Scientist: How does a small helical binder hold a surface that mixes tyrosine rings and aliphatic side chains with acidic groups and exposed backbone? The target is a lipoprotein YgdI/YgdR-like SH3-like domain-containing protein from Pseudodesulfovibrio, and the binder has 86 residues.

Target sequence: MRQLFFLFIFTSTLLLAGCGSKQYEVTTKGGDIYTAKGALNYDVQSETYSFENEQGLGVRLNQEDIEVIQEKK

Starting binder: MKEVIKEVKKLIKEVKENPGISVVEINKALSDIAKAAQKEVPDPEAVISIIQEGANKIVNAPPDDPKEIIKILEDVLHDLELLDSN

Here is the predicted structure of the unmutated complex.
């Protein structure tokens, strides 16, 4: 049953390698730069962008404060 | 409702005519349409939900692919037209 154990380790390694998600860089008019890990959210009623930063902390920015949003490659 | 649909069609036309338009500008336009719908549509919850879904897709779309943005907006328009037909 060494093959079953070996397959389990191999499968776990593939999951880690497949953990690529898009990141965004948000630059404000005040010159602050934020990195969004994962999807951005835009609330059309409040006109706010929200996302999680690299530390997993929630960030909310007013649309009027944003200069540019760019995908990080 | 007819005015909401007209405004979305106008936005699609603007994106087609100016492919360099930013996603920030497009989502601002969608926000203005959603706010107008709140004032003009008697029960605007479904309209706003459709617009909100589109705006979230747009902000996460590739910024150098206006065809994807146009597709998202056309899906928003289609959903609004279905809602209006009911």
């Amino acid at each position: 049953m060494r093959q079953l154990f070996f397959l389990f380790i191999f499968t776990s390694t593939l999951l880690l390698a497949g953990c690529g998600s898009k990141q965004y860089e948000v630059t404000t008019k005040g010159g602050d730069i934020y990195t969004a890990k994962g999807a951005l959210n835009y609330d059309v009623q409040s006109e706010t962008y929200s996302f999680e930063n690299e530390q997993g902390l929630g960030v909310r920015l007013n649309q009027e404060d944003i200069e540019v949003i760019q995908e990080k490659k | 409702m007819k005015e909401v649909i007209k405004e979305v069609k106008k936005l699609i036309k603007e994106v087609k005519e100016n492919p360099g338009i930013s996603v920030v500008e497009i989502n601002k336009a969608l926000s203005d349409i959603a706010k107008a719908a709140q004032k003009e549509v008697p029960d605007p919850e479904a309209v706003i939900s459709i617009i909100q879904e589109g705006a979230n897709k747009i902000v996460n779309a590739p910024p150098d692919d206006p065809k994807e943005i146009i597709k998202i907006l056309e899906d928003v328009l289609h959903d609004l037209e279905l809602l209006d037909s009911n």

Colleague: It has to cover the nonpolar patches while giving partners to the polar groups it buries. The structures and binding effects here all come from computation, with no measurement behind them. At the start, the binder's second helix lies against target Y42, V44 and E47. Its third helix hydrogen-bonds to the target backbone at L40, Y42 and V44 through Q52, N56 and N60. Each mutant is compared with the template, the best design so far.

Scientist: What happens with binder V24→A in the second helix, I48→M in the third and P63→Y in the following loop?

Colleague: The predicted effect is neutral, so the template stays. A24 gives up valine's contact with target I69, while its backbone hydrogen-bonds to target Q63. M48 reaches target V44 as well as Q45. Where proline only grazed target E71, Y63 lies against target Y24, I69, Q70 and E71. However, binder S31 and A34 lose their packing with V44, so gains and losses may cancel.

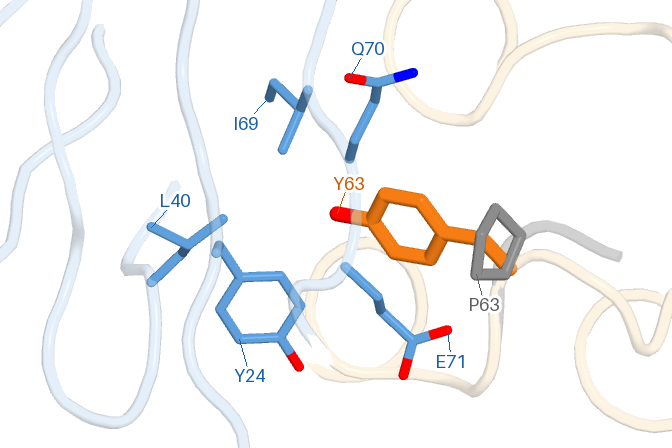
Binder P63→Y near target Y24, I69, Q70 and E71, with the old side chain gray, the new one orange and target residues blue. In every panel, a dashed line is a polar contact in that particular model; the text counts only contacts that most of the models share.

Scientist: And A34→Q in the second helix with V59→Y in the third?

Colleague: That mutant is predicted to bind worse. Alanine simply touched target V44, whereas Q34 also hydrogen-bonds to its backbone and reaches Q45. Y59 keeps valine's contact with target L40, trades Y49 for Y42 and makes a backbone hydrogen bond to target Y24. Meanwhile, binder S31 loses its packing with target Y42, K35 with E47, and N60 with A39. The larger side chains may disturb their neighbours' fit, though neither can be blamed individually.

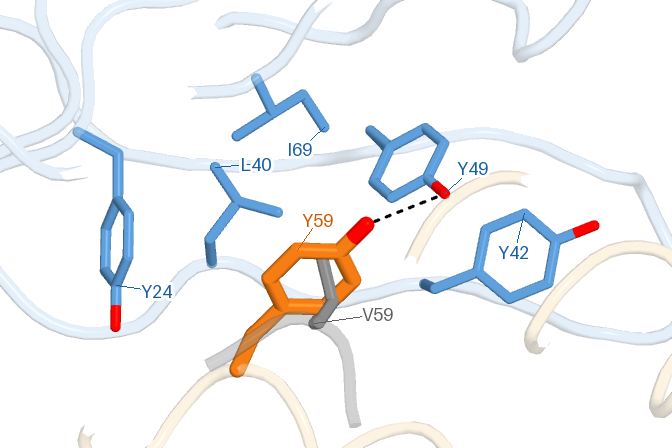
Binder V59→Y among target Y24, L40, Y42 and Y49.

Scientist: What about A55→Q alone, in the third helix?

Colleague: The predicted effect is strongly negative, and no reliable bound arrangement emerges. A55 sits at the very edge of contact with target Y42 and V44, between the backbone-binding Q52 and N56. I infer that glutamine has too little room there and keeps those neighbours from their partners.

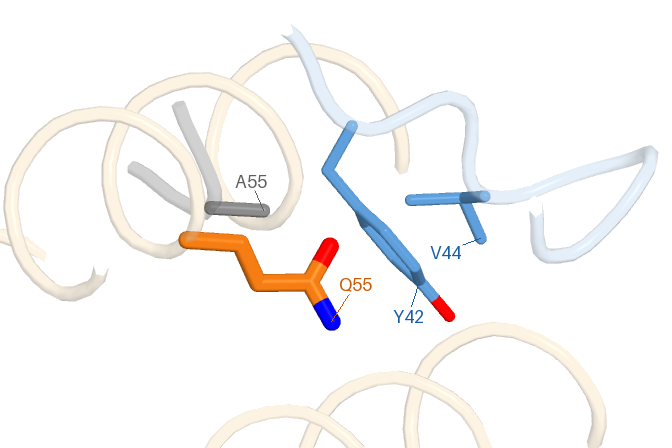
Binder A55→Q beside target Y42 and V44.

Scientist: How does K35→R in the second helix fare with P63→D in the loop?

Colleague: It is predicted to bind better and becomes the template. R35 keeps lysine's salt bridge to target E47, although it loses the packing there. D63, like proline, only brushes target E71. Binder S31 switches its hydrogen bond from target E47 to Y42, no longer packing against that ring. Arginine's broad guanidinium group suits a carboxylate, but the benefit could come from either change.

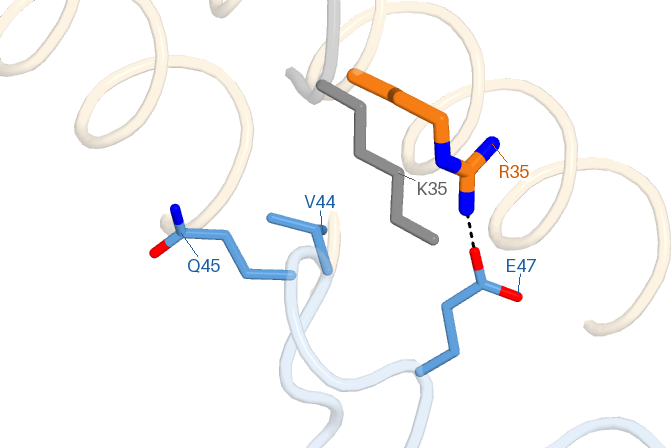
Binder K35→R near target V44, Q45 and E47.

Scientist: Suppose N27→Y is made in the second helix.

Colleague: Predicted binding is far worse, and the complex cannot be modelled with confidence. N27 rests against target Y42. Two rings can stack well given space, but a tyrosine here is probably too large to fit between the helix and the target.

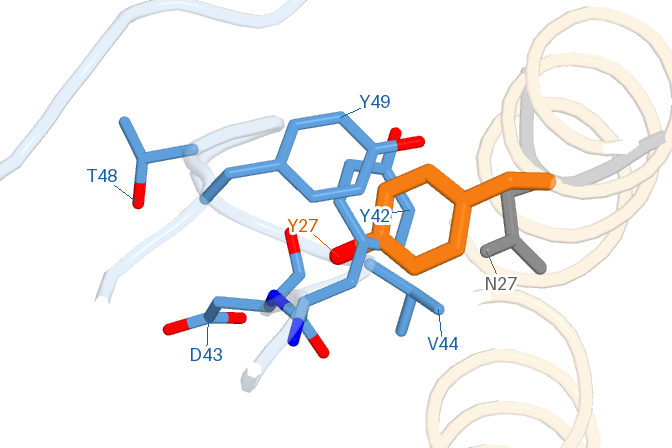
Binder N27→Y, laid onto the earlier design's pose, near target Y42, D43, V44 and Y49.

Scientist: What of S31→I in that helix, together with D63→K in the loop?

Colleague: Here the predicted effect is heavily negative, with no dependable binding pose. S31 nestles against target V44 and E47 and hydrogen-bonds to Y42 and the V44 backbone. Isoleucine removes the hydroxyl and adds branched bulk. That seems likelier to do harm than reversing a charge on the fringe of target E71, but the two changes aren't separated.

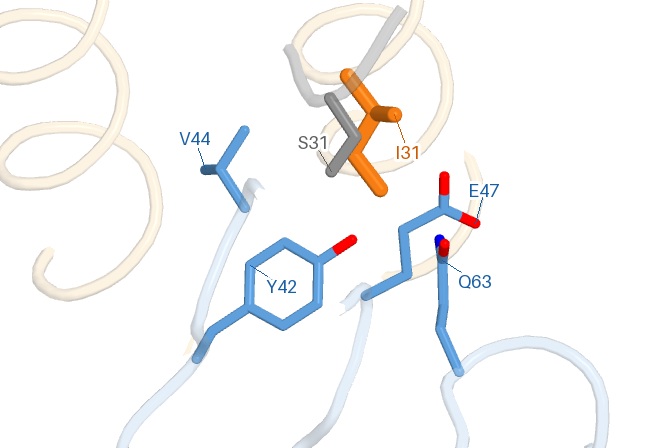
Binder S31→I among target Y42, V44, E47 and Q63.

Scientist: And N27→V by itself?

Colleague: The predicted effect is positive, and this mutant is the new template. Valine touches target Y42 as asparagine did, but offers the ring a compact hydrocarbon surface in place of a polar amide, which plausibly makes burial less costly. Nearby contacts shift too: binder K28 gains packing with target E47, N60 with target Y24, and V59 moves from target L40 to Y42.

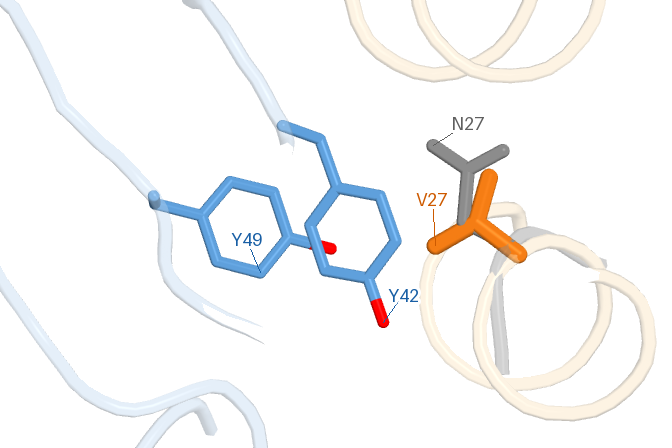
Binder N27→V beside target Y42 and Y49.

Scientist: Does Q38→E, further along the second helix, make a difference?

Colleague: Predicted binding is about the same, so Q38 stays. Both side chains hydrogen-bond to target Q45. They have similar reach and either can accept a bond from an amide, which may be why the added charge matters little.

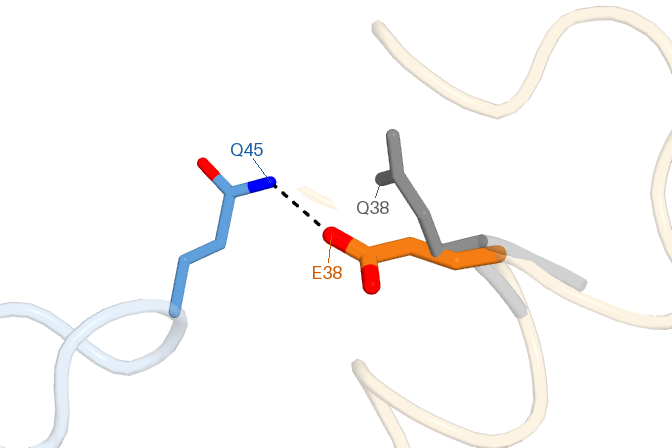
Binder Q38→E next to target Q45.

Scientist: What about R35→P in the second helix with A55→F in the third?

Colleague: This mutant is predicted to bind much worse, and it has no trustworthy placement on the target. Proline removes the salt bridge to target E47 and lacks the backbone NH that a helix relies on. Phenylalanine puts a ring by target Y42 and V44, where even glutamine seems not to fit. Either might be enough.

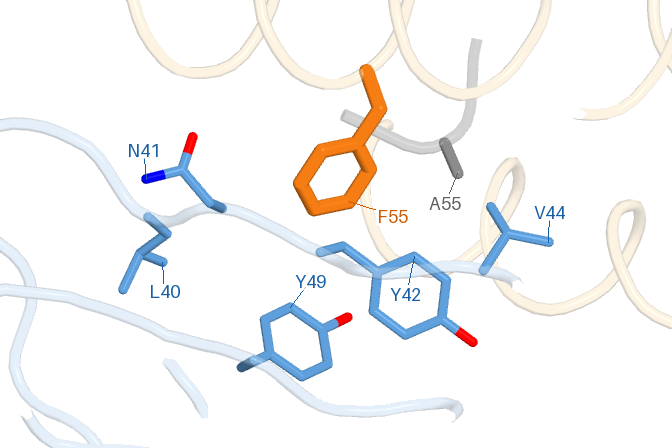
Binder A55→F near target L40, Y42, V44 and Y49.

Scientist: How about V27→A in the second helix, I51→L in the third and D65→P in the loop?

Colleague: Together they are predicted to bind better, and all enter the template. A27 still touches target Y42. L51, like isoleucine, only skims target V44, and position 65 has no lasting target contact with either residue. The contacts don't explain the gain. Alanine and leucine favor helices more than their branched predecessors do, and proline can stiffen a loop, so the binder may hold its shape better.

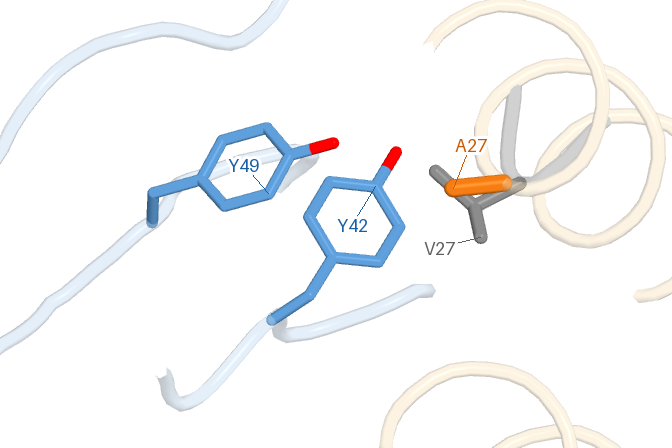
Binder V27→A beside target Y42 and Y49.

Scientist: And A29→S in the second helix with K67→S in the fourth?

Colleague: There is essentially no predicted effect, and neither is kept. These positions make no sustained contact with the target before or after, so the new hydroxyls have no evident partner there.

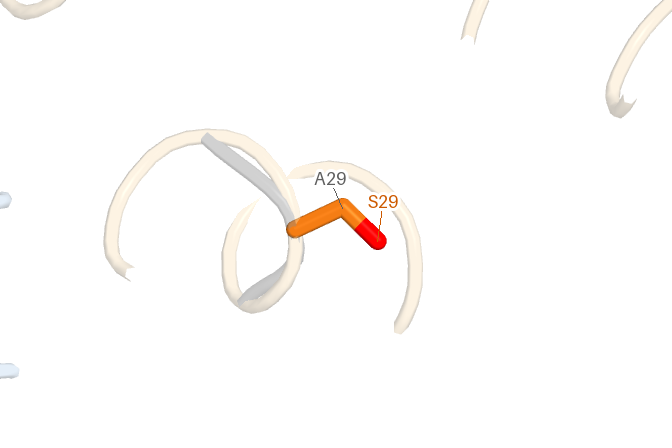
Binder A29→S, with no target residue close enough to be drawn.

Scientist: What if the second helix takes A27→N, A34→V and R35→K?

Colleague: The predicted effect is negative. Each keeps its partner: N27 touches target Y42, V34 touches V44, and K35 forms the salt bridge with E47. Elsewhere, binder K28 loses packing with target E47 and P62 with E71, while binder Q38 gains a bond to target Q45 and V59 regains L40. Returning an amide to position 27 may cost something, as valine's advantage over asparagine suggests, but the other changes could contribute.

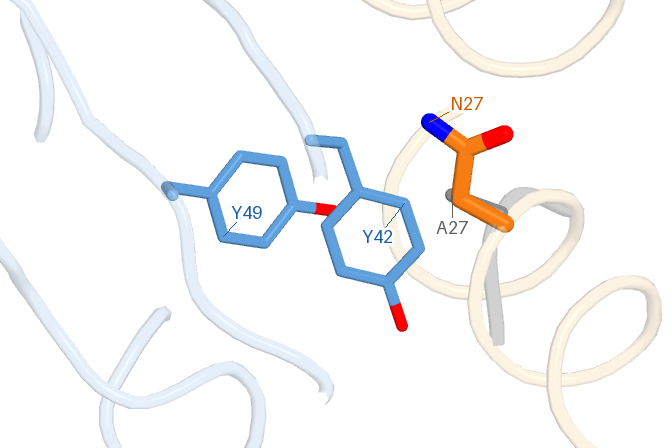
Binder A27→N beside target Y42 and Y49.

Scientist: What does binder I70→V do in the fourth helix?

Colleague: It is predicted to bind about as well as the template, which stands. Neither residue engages the target consistently, and the binder apparently tolerates losing a methylene group there.

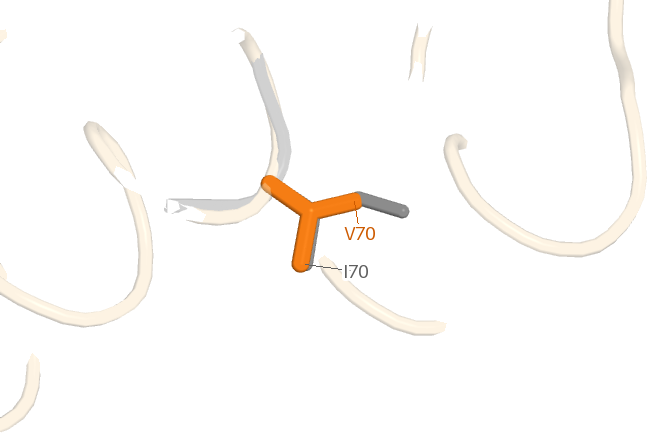
Binder I70→V, with no target residue near enough to show.

Scientist: And binder V8→A in the first helix with K39→R in the second?

Colleague: The predicted effect is again neutral, so both are dropped. Neither position has a steady partner on the target. Arginine preserves the charge at 39, and the smaller side chain at 8 has no apparent consequence for the interface.

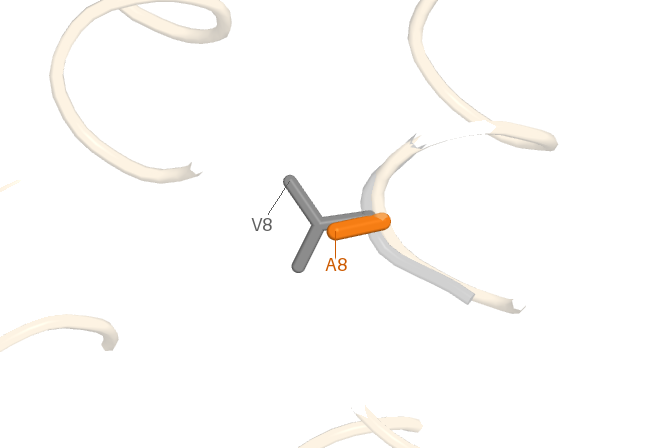
Binder V8→A, with no target residue within drawing range.

Scientist: What about A46→I in the third helix?

Colleague: Predicted binding hardly moves, and A46 remains. Neither alanine nor isoleucine makes lasting contact with the target, so the extra hydrophobic surface presumably has nothing there to cover.

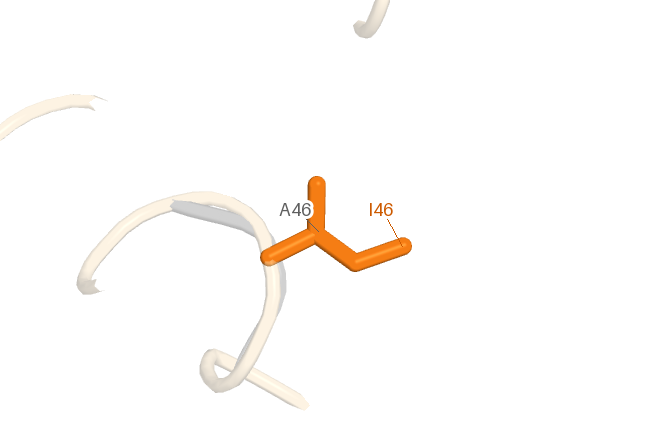
Binder A46→I, with no target residue close enough to appear.

Scientist: How do K28→Y and A34→L in the second helix fare with V59→Y in the third?

Colleague: The predicted effect is severely negative, leaving the bound arrangement uncertain. K28 had lain against target Q63 and E47, forming a salt bridge with E47 that tyrosine cannot make. Leucine adds bulk where A34 meets target V44, and tyrosine does so where V59 meets Y42 and Y49. Lost charge pairing and crowding are both plausible, though their shares are unknown.

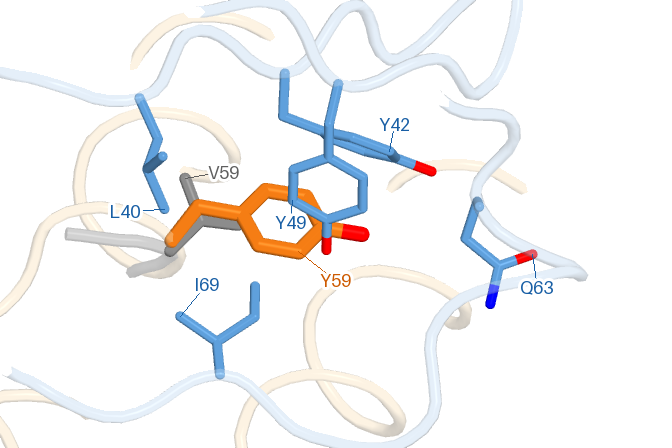
Binder V59→Y, laid onto the earlier design's pose, near target L40, Y42, Y49 and I69.

Scientist: Which design comes out best overall?

Colleague: The template carrying N27→A, K35→R, I51→L, P63→D and D65→P. It is predicted to bind far better than the starting design, and its interface is modelled with confidence.

Final binder: MKEVIKEVKKLIKEVKENPGISVVEIAKALSDIARAAQKEVPDPEAVISILQEGANKIVNAPDDPPKEIIKILEDVLHDLELLDSN

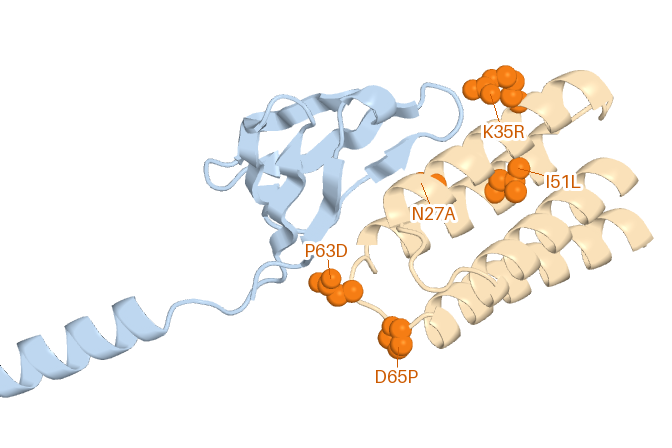
The whole final complex, with the target pale blue, the binder pale orange and side chains that differ from the start as orange spheres.

Scientist: So what does this target want from a binder?

Colleague: The predictions favor a close fit of small side chains around target Y42 and V44. That means alanine or valine at binder 27 and alanine at 55. They also support keeping S31 for its hydrogen bonds, along with A34 and V59, although those positions change only in combination with others. Binder K28 and R35 supply positive charge for target E47.

Binder Q52, N56 and N60 bond to the target's exposed backbone, and P62 covers target Y24 and I69 through E71. These are never varied, so their importance is inferred from contacts alone. Binder D32 and D63 remain near the like charges of target E47 and E71, so the charge match is imperfect even in this design.

The things to avoid, on these predictions, are bulk at binder 27 or 55 and probably at 31, 34 and 59, along with proline within the second helix or the loss of its salt bridges. New contacts alone are a poor guide, because a larger side chain can gain them while its neighbours lose theirs.